The binder covers a patch of a bacterial ArsR-family transcriptional regulator made up of an exposed helix, the loops beside it and a neighboring strand, with the C-terminal helix at one edge. Much of this surface is nonpolar, and charged side chains line its rim. The binder is a nanobody, numbered sequentially along its chain, as is the target. Every structure and effect described here is a prediction, and none rests on a binding measurement.

Target sequence: MIIDHREATLARQCGHPCLEQVRLGDVLAALSDPVRLSIMCALSDGEERAWGDFCEPVAKSTLSHHMKVLREAGLIVTRHEGTRCFVRRRDEVDEIYPDLVSTVLSLAHRERNAKEGA

Starting nanobody: QVQLVESGGGLVQAGGSLRLSCTASGRTSSILFMAWFRQAPGKEREFLATVFQYVAYTYYMDSVKGRFTISRDKGKNTVYLQMDSLKPEDTAVYYCTAAAFDPDGRSYWGQGTQVTVSS

The two are predicted to dock like this:
Amino acid sequence: MIIDHREATLARQCGHPCLEQVRLGDVLAALSDPVRLSIMCALSDGEERAWGDFCEPVAKSTLSHHMKVLREAGLIVTRHEGTRCFVRRRDEVDEIYPDLVSTVLSLAHRERNAKEGA
Amino acid sequence: QVQLVESGGGLVQAGGSLRLSCTASGRTSSILFMAWFRQAPGKEREFLATVFQYVAYTYYMDSVKGRFTISRDKGKNTVYLQMDSLKPEDTAVYYCTAAAFDPDGRSYWGQGTQVTVSS
């Protein structure tokens, strides 16, 4: 499959699978964790944001670990600029799995609202 | 770009309870989680509990699990720390923090609120 220039460039970067190598099982496994769901919700507008090592240890696993799992599953794009790290949602995965990510995030939001509203 | 204000500290007898509040303002839509830390005199800052913004997930240090409860006010950017069965060892300055995805990617900290537990 021929991917556009942006995806071809991304596939050359360490830790980002090419779109042809993104597997449904890895995507679902990456989304099965509440911290990773929260990260994806925070990135849902598609805008690139800076991130760092926010506070160790504020969850069972570090933020860097969660980012690595999401990146290797194909769900986010990270890049470095000097000492700064940036992240965005990888919208190109929607070409492989239409509606999957958006549906999961909608359901996560509904679940949070139901639990806080109940 | 996020401002945090803690309140609710004070003096309490051992075995008593206090509820701390932390209100976030500014660019609060980019907050991933809010957390409580404390620092006792002569000790390093200690993580206590976290609540995440977008999912119903909380995490506690074992030392406070069962005694402290972190919660969030629906519709407001306020997080609470309910502290029950307080011990003199809980005496510290308690800090609220927020981690946000914004241009700087930084954790934000309040100025802290003093909690003193007398025997």
């Amino acid at each position: 499959m021929i991917i556009d220039h942006r995806e071809a460039t991304l596939a050359r970067q360490c830790g980002h699978p090419c779109l042809e190598q993104v597997r449904l099982g890895d995507v679902l496994a990456a989304l099965s964790d509440p911290v990773r769901l929260s990260i994806m919700c925070a990135l849902s507008d598609g805008e690139e944001r800076a991130w760092g090592d926010f506070c160790e240890p504020v969850a069972k696993s570090t933020l860097s670990h969660h980012m690595k799992v999401l990146r290797e599953a194909g769900l986010i794009v990270t890049r470095h600029e000097g000492t700064r790290c940036f992240v965005r949602r990888r919208d190109e995965v929607d070409e492989i799995y239409p509606d999957l990510v958006s549906t999961v995030l909608s359901l996560a939001h509904r679940e949070r609202n139901a639990k806080e509203g109940a | 770009q996020v401002q945090l204000v803690e309140s609710g500290g004070g003096l309490v007898q051992a075995g008593g309870s206090l509820r701390l509040s932390c209100t976030a303002s500014g660019r609060t839509s980019s907050i991933l989680f809010m957390a409580w830390f404390r620092q006792a005199p002569g000790k390093e800052r200690e993580f206590l509990a976290t609540v995440f913004q977008y999912v119903a997930y909380t995490y506690y240090m074992d030392s406070v699990k069962g005694r402290f409860t972190i919660s969030r006010d629906k519709g407001k950017n306020t997080v609470y720390l309910q502290m029950d069965s307080l011990k003199p060892e809980d005496t510290a300055v308690y800090y609220c923090t927020a981690a946000a995805f914004d241009p700087d990617g930084r954790s934000y900290w309040g100025q802290g609120t003093q909690v003193t537990v007398s025997s």

Each mutant is made from, and compared with, the best design so far, called the parent sequence.

## Mutant 1: position 57

Changing tyrosine 57 to valine in CDR2 is predicted to be tolerated. The tyrosine lies against the target's Pro34 and Val35, while valine reaches only Pro34. Elsewhere, the binder's Arg27 gains a salt bridge to the target's Asp45, and framework Phe47 meets the target's Pro57. The ring seems dispensable, and with no net gain the parent sequence stays.

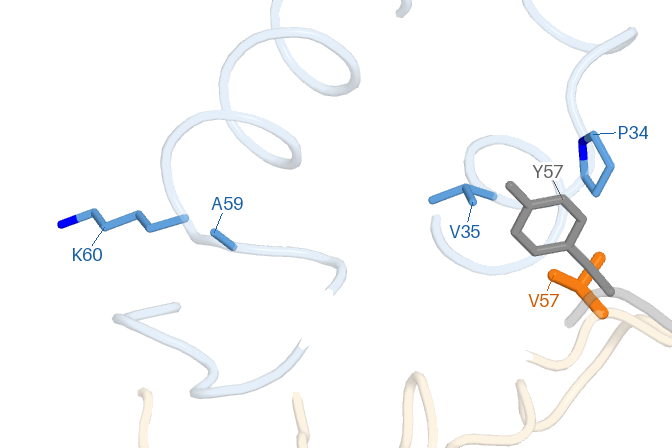
Tyrosine 57 to valine beside target Pro34 and Val35, with the old side chain gray, the new one orange and target residues blue. In every panel, a dashed line is a polar contact in that particular model; the text goes by what most predictions agree on, which may be fewer bonds.

## Mutant 2: position 101

Mutating phenylalanine 101 to valine in CDR3 gives a large predicted loss. The ring sits among the target's Ile39, Ala42, Leu43, Arg49, Trp51, Phe54 and Met67, a mostly hydrophobic pocket between helix and loop. The mutant cannot be placed reliably on the target, probably because valine is too short to fill that space.

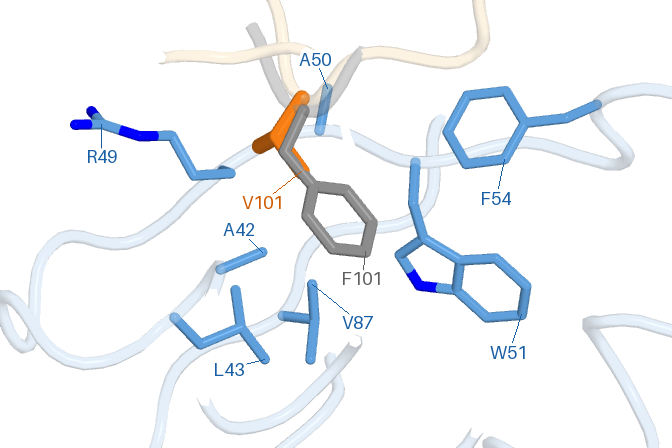
Phenylalanine 101 to valine, overlaid on the parent's pose, with target Leu43, Trp51 and Phe54.

## Mutant 3: position 32

Leucine 32 to asparagine, in CDR1, is expected to reduce affinity sharply. Leucine rests on the target helix at Ser38 and Ile39, and the mutant has no well-defined binding mode. Asparagine is similar in size, so the likely problem is a polar amide giving up water to face a greasy surface.

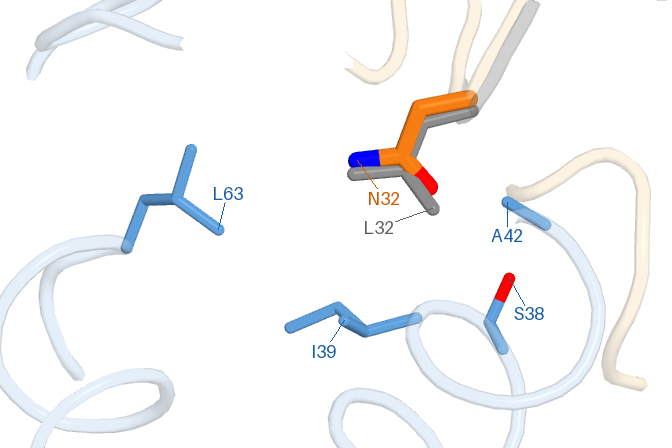
Leucine 32 to asparagine, overlaid on the parent's pose, near target Ser38 and Ile39.

## Mutant 4: position 54

With tyrosine 54 changed to tryptophan in CDR2, the design ranks about level with the parent sequence. Both rings cover the target's Ser38, Cys41 and Ala42. The indole also reaches the target's His109, but the binder's Phe101 loses touch with Ile39. There is apparently room for a larger ring without any net benefit, and the mutation is not kept.

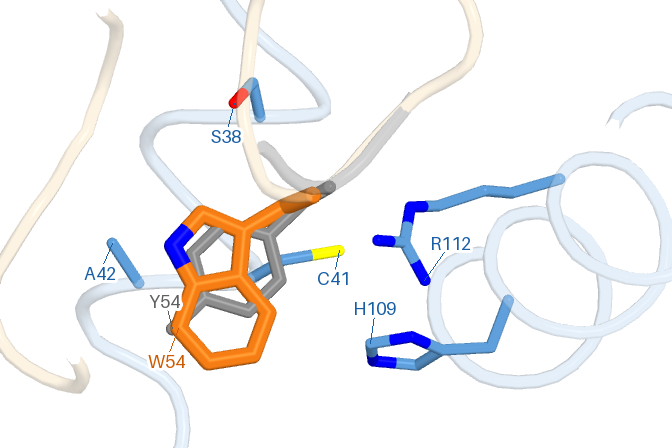
Tyrosine 54 to tryptophan with target Ser38, Cys41, Ala42 and His109.

## Mutant 5: position 54

Tyrosine 54 to glycine is computed to be strongly unfavorable. Nothing remains to cover the target's Ser38, Cys41 and Ala42, and no dependable complex emerges. These small residues probably need a bulky partner lying across them, and glycine may also loosen CDR2.

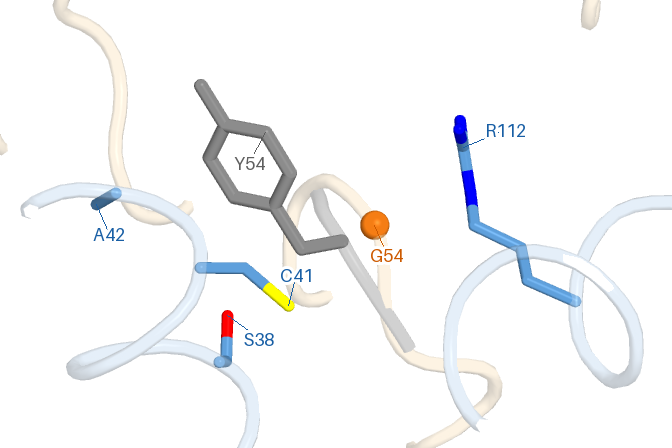
Tyrosine 54 to glycine, overlaid on the parent's pose, beside target Ser38, Cys41 and Ala42.

## Mutant 6: positions 32 and 52

Leucine 32 to aspartate in CDR1, with phenylalanine 52 to leucine in CDR2, ranks far lower. The original side chains share a stretch of target helix, Leu32 at Ser38 and Ile39 and Phe52 at Val35 and Ser38. The mutant's placement is uncertain. Burying a carboxylate would fit the result with asparagine, but the smaller residue at 52 may also contribute.

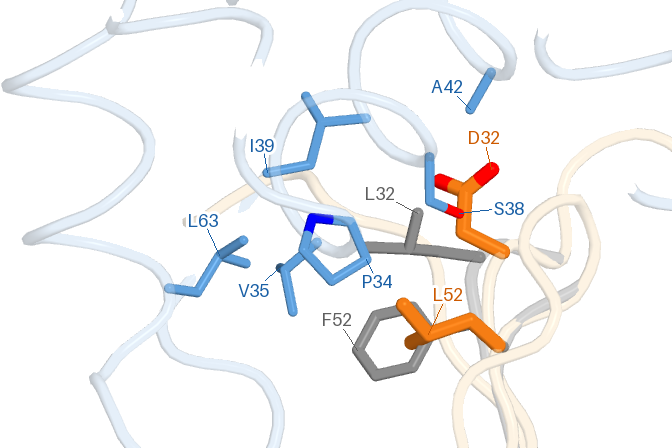
Leucine 32 to aspartate and phenylalanine 52 to leucine, overlaid on the parent's pose, along target Val35, Ser38 and Ile39.

## Mutant 7: positions 54 and 101

Combining tyrosine 54 to arginine with phenylalanine 101 to tryptophan is predicted to be very damaging, and yields no credible pose. Arginine brings a flexible, charged chain to the uncharged patch around the target's Cys41, while tryptophan may overfill the pocket by its Leu43 and Trp51. Either could be responsible.

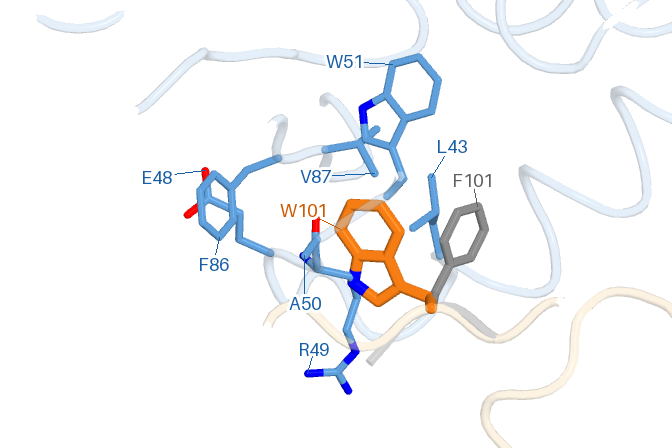
Phenylalanine 101 to tryptophan, overlaid on the parent's pose, among target Leu43, Arg49 and Trp51.

## Mutant 8: positions 54 and 55

Tyrosine 54 to glutamine and valine 55 to alanine together bring a large predicted loss. In the parent sequence these CDR2 neighbors cover successive turns of the target helix, with Val55 against Pro34, Leu37 and Ser38. Both mutations remove hydrophobic surface, which plausibly explains why the mutant finds no settled position, though their effects cannot be separated.

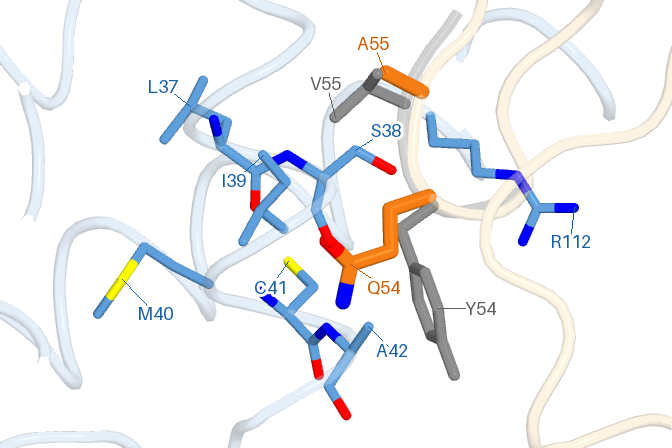
Tyrosine 54 to glutamine and valine 55 to alanine, overlaid on the parent's pose, near target Leu37, Ser38 and Cys41.

## Mutant 9: positions 59 and 101

The pairing of tyrosine 59 to isoleucine with phenylalanine 101 to aspartate is expected to reduce affinity greatly. Tyr59, in CDR2, normally lies along the target loop at Val58, Ala59 and Lys60. No reliable complex is obtained. A charge in the hydrophobic pocket could well be enough to cause this, so little can be concluded about position 59.

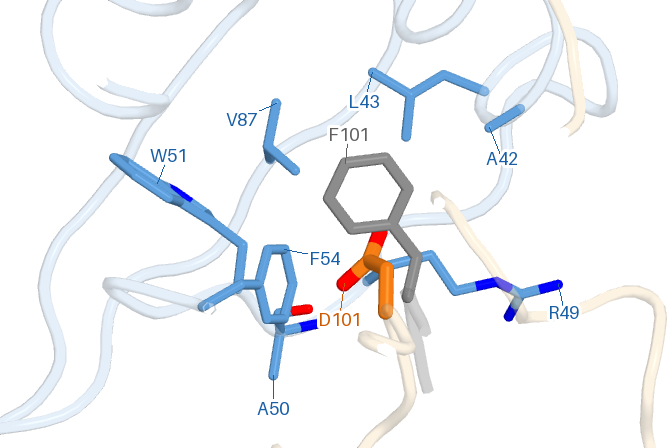
Phenylalanine 101 to aspartate, overlaid on the parent's pose, with target Leu43, Trp51 and Phe54.

## Mutant 10: position 54

Tyrosine 54 to phenylalanine is predicted to be advantageous. The ring covers the same target residues as before, Ser38, Cys41 and Ala42, so the contacts alone do not explain the gain. Perhaps the hydroxyl paid a desolvation cost without a good partner. This mutant becomes the parent sequence.

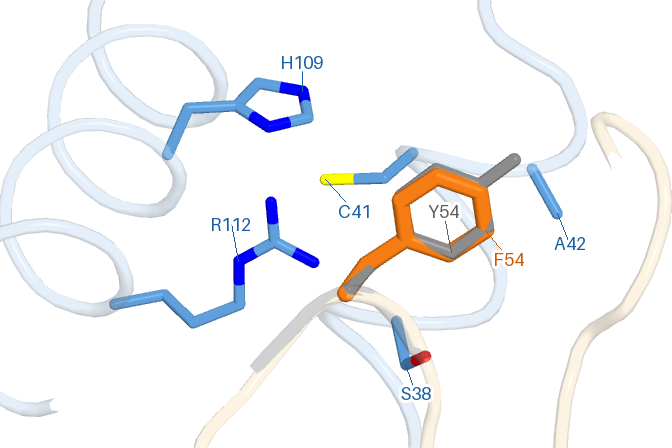
Tyrosine 54 to phenylalanine over target Ser38, Cys41 and Ala42.

## Mutant 11: position 50

Threonine 50 to valine, in CDR2, is computed to be roughly neutral. Threonine touches the target's Val58 and hydrogen-bonds to its backbone. Valine has a similar shape but no hydroxyl and makes no persistent contact, and the binder's Tyr59 also lets go of the target's Lys60. The hydrogen bond seems to add little, but the parent sequence keeps its threonine.

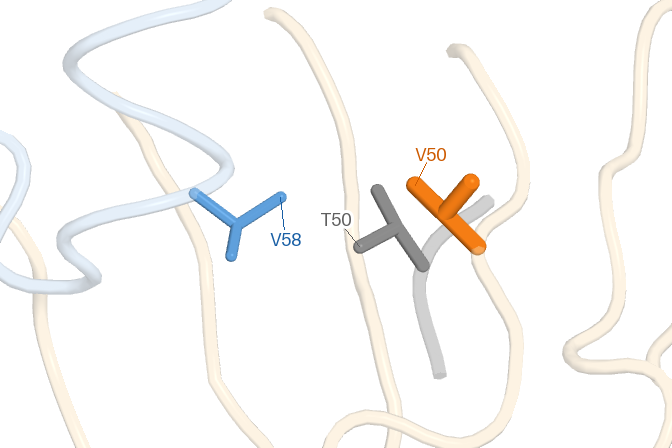
Threonine 50 to valine next to target Val58.

## Mutant 12: positions 52 and 101

Phenylalanine 52 to threonine, together with phenylalanine 101 to tyrosine, is computed to be highly unfavorable and leaves the binding mode unresolved. Threonine takes away the ring that covered the target's Val35 and Ser38, and tyrosine introduces a hydroxyl into the pocket lined by its Leu43 and Met67. Both are plausible costs, and neither is tested alone.

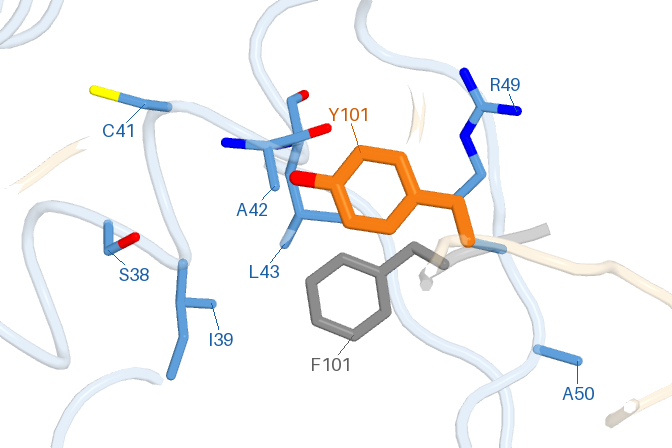
Phenylalanine 101 to tyrosine, overlaid on the parent's pose, near target Ile39, Ala42 and Leu43.

## Mutant 13: positions 103 and 104

Proline 103 to leucine and aspartate 104 to threonine, both in CDR3, are together expected to enhance affinity. Leu103 keeps proline's backbone hydrogen bond to the target's Arg84 and adds a hydrophobic contact with Phe86 on the same strand. Asp104 only grazed the target's Ala50 and Arg84, whereas the backbone of Thr104 hydrogen-bonds to Arg84.

The binder's Phe101 also gains a backbone hydrogen bond to the target's Arg49. Its Phe33 and Phe37 now meet the target's Cys55, with Phe37 leaving Glu56. CDR3 appears to seat more snugly, although the credit cannot be divided between the mutations. Both enter the parent sequence.

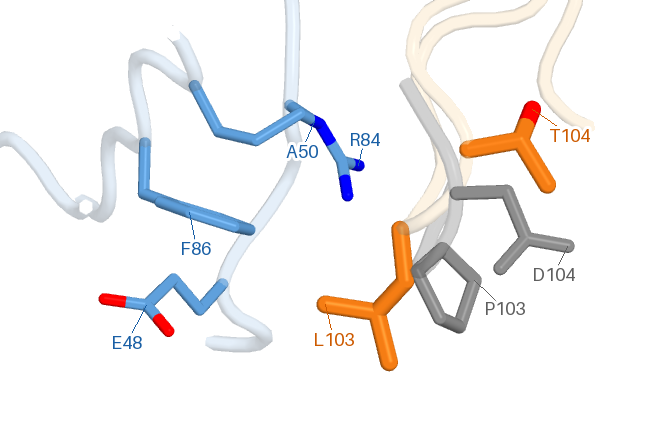
Proline 103 to leucine and aspartate 104 to threonine with target Ala50, Arg84 and Phe86.

## Mutant 14: positions 33 and 55

Phenylalanine 33 to methionine in CDR1, with valine 55 to phenylalanine in CDR2, ranks lower. Phe33 covered the target's Phe54, Cys55 and Val58, while methionine touches only Ala59. The new ring at 55 keeps the target's Pro34 and Leu37 but trades Ser38 for Ala108, Glu111 and Arg112 in the C-terminal helix.

The binder's Phe52 and Phe54 lose the target's Ser38 and Ala42, respectively, and the backbone hydrogen bond from its Gln53 to the target's Arg112 disappears. Despite some new contacts, CDR2 seems to be eased off the main helix. The pair is dropped.

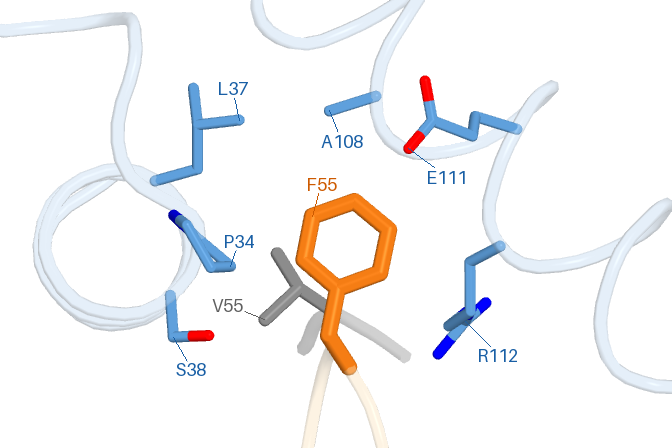
Valine 55 to phenylalanine among target Pro34, Leu37, Ala108, Glu111 and Arg112.

## Mutant 15: positions 33 and 107

Changing phenylalanine 33 to valine and serine 107 to threonine is predicted to be severely damaging. Val33 retains the target's Val58 but falls short of its Phe54 and Cys55. In CDR3, Ser107 hydrogen-bonded to the Cys55 backbone, whereas threonine merely brushes the target's Phe54. Framework Phe37 and Trp109 lose Cys55 too, and the binder's Tyr59 leaves the target's Ala59. Together the mutations appear to undo the hold on this loop.

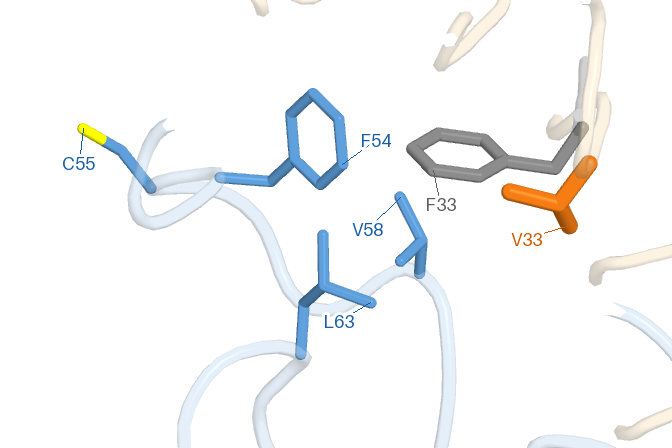
Phenylalanine 33 to valine facing target Phe54, Cys55 and Val58.

## Mutant 16: position 102

Aspartate 102 to glutamine, in CDR3, produces a large predicted loss. The main-chain hydrogen bond between Asp102 and the target's Ala50 gives way to a glancing contact. The binder's Phe101 loses its backbone bond to the target's Arg49, and Phe33 and Phe37 slip off the target's Cys55. New hydrogen bonds from the binder's Thr97 and Ser107 to the target's Glu56 do not compensate. Since aspartate binds through its backbone, its side chain may serve to shape CDR3.

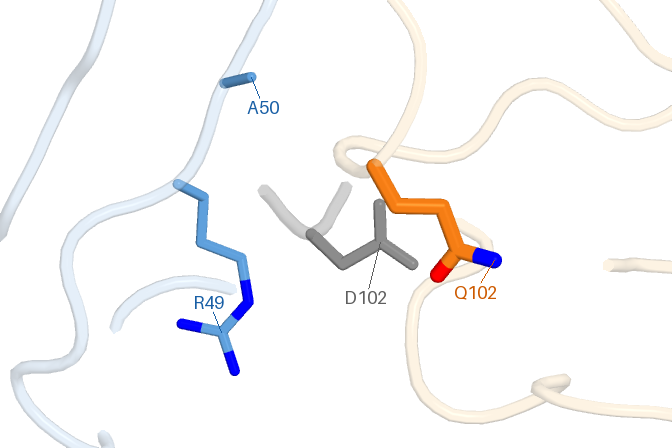
Aspartate 102 to glutamine beside target Arg49 and Ala50.

## Mutant 17: positions 57 and 102

Tyrosine 57 to phenylalanine, combined with aspartate 102 to serine, ranks much lower. Ser102 preserves the main-chain bond to the target's Ala50, but the ring at 57 moves from the target's Pro34 and Val35 to Val58. The binder's Phe52 and Val55 both lose the target's Ser38, and Val55 also loses Leu37. New contacts, including the binder's Arg106 with the target's Asp53, suggest a shifted pose. The earlier tolerance of valine at 57 casts some suspicion on the loss of Asp102, but this pair cannot settle the matter.

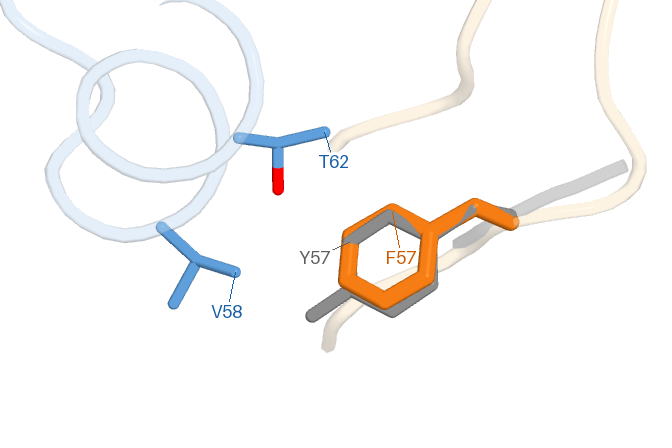
Tyrosine 57 to phenylalanine, with the old binder overlaid on the new pose, near target Val58 and Thr62.

## The resulting design

The best design is mutant 13, carrying tyrosine 54 to phenylalanine, proline 103 to leucine and aspartate 104 to threonine. It ranks far higher than the starting nanobody, and its interface is predicted with confidence.

Final sequence: QVQLVESGGGLVQAGGSLRLSCTASGRTSSILFMAWFRQAPGKEREFLATVFQFVAYTYYMDSVKGRFTISRDKGKNTVYLQMDSLKPEDTAVYYCTAAAFDLTGRSYWGQGTQVTVSS

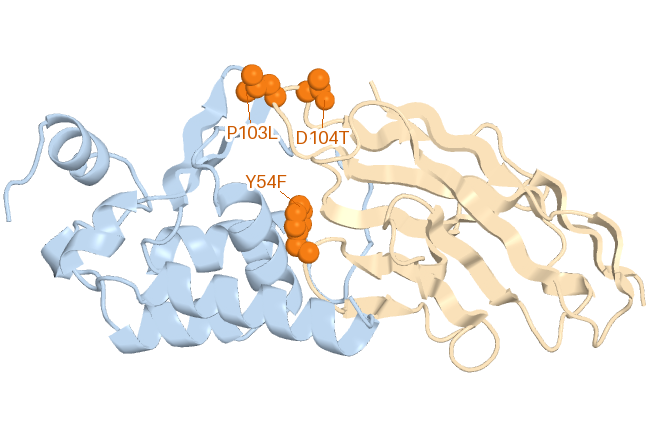
The final complex, with the target pale blue, the binder pale orange and side chains that differ from the start as orange spheres.

## What this target wants

The predictions favor hydrophobic coverage of the target helix from Pro34 to Leu43. Binder position 101 is best left as phenylalanine in its pocket, position 32 as a nonpolar residue such as leucine, and position 54 as an aromatic, preferably phenylalanine. Phe33, Phe52, Val55 and Ser107 also look worth keeping, though they were changed only in pairs.

Along the target's loop and strand, the models favor a CDR3 whose backbone can hydrogen-bond to Arg49, Ala50 and Arg84, with Asp102 retained and Leu103 and Thr104 taken together. Positions 50 and 57 are more forgiving, each accepting valine.

The changes to avoid, by these predictions, are shrinking the rings at 54 and 101, making position 32 polar, and gaining peripheral contacts at the expense of those on the main helix or the target's Cys55 loop.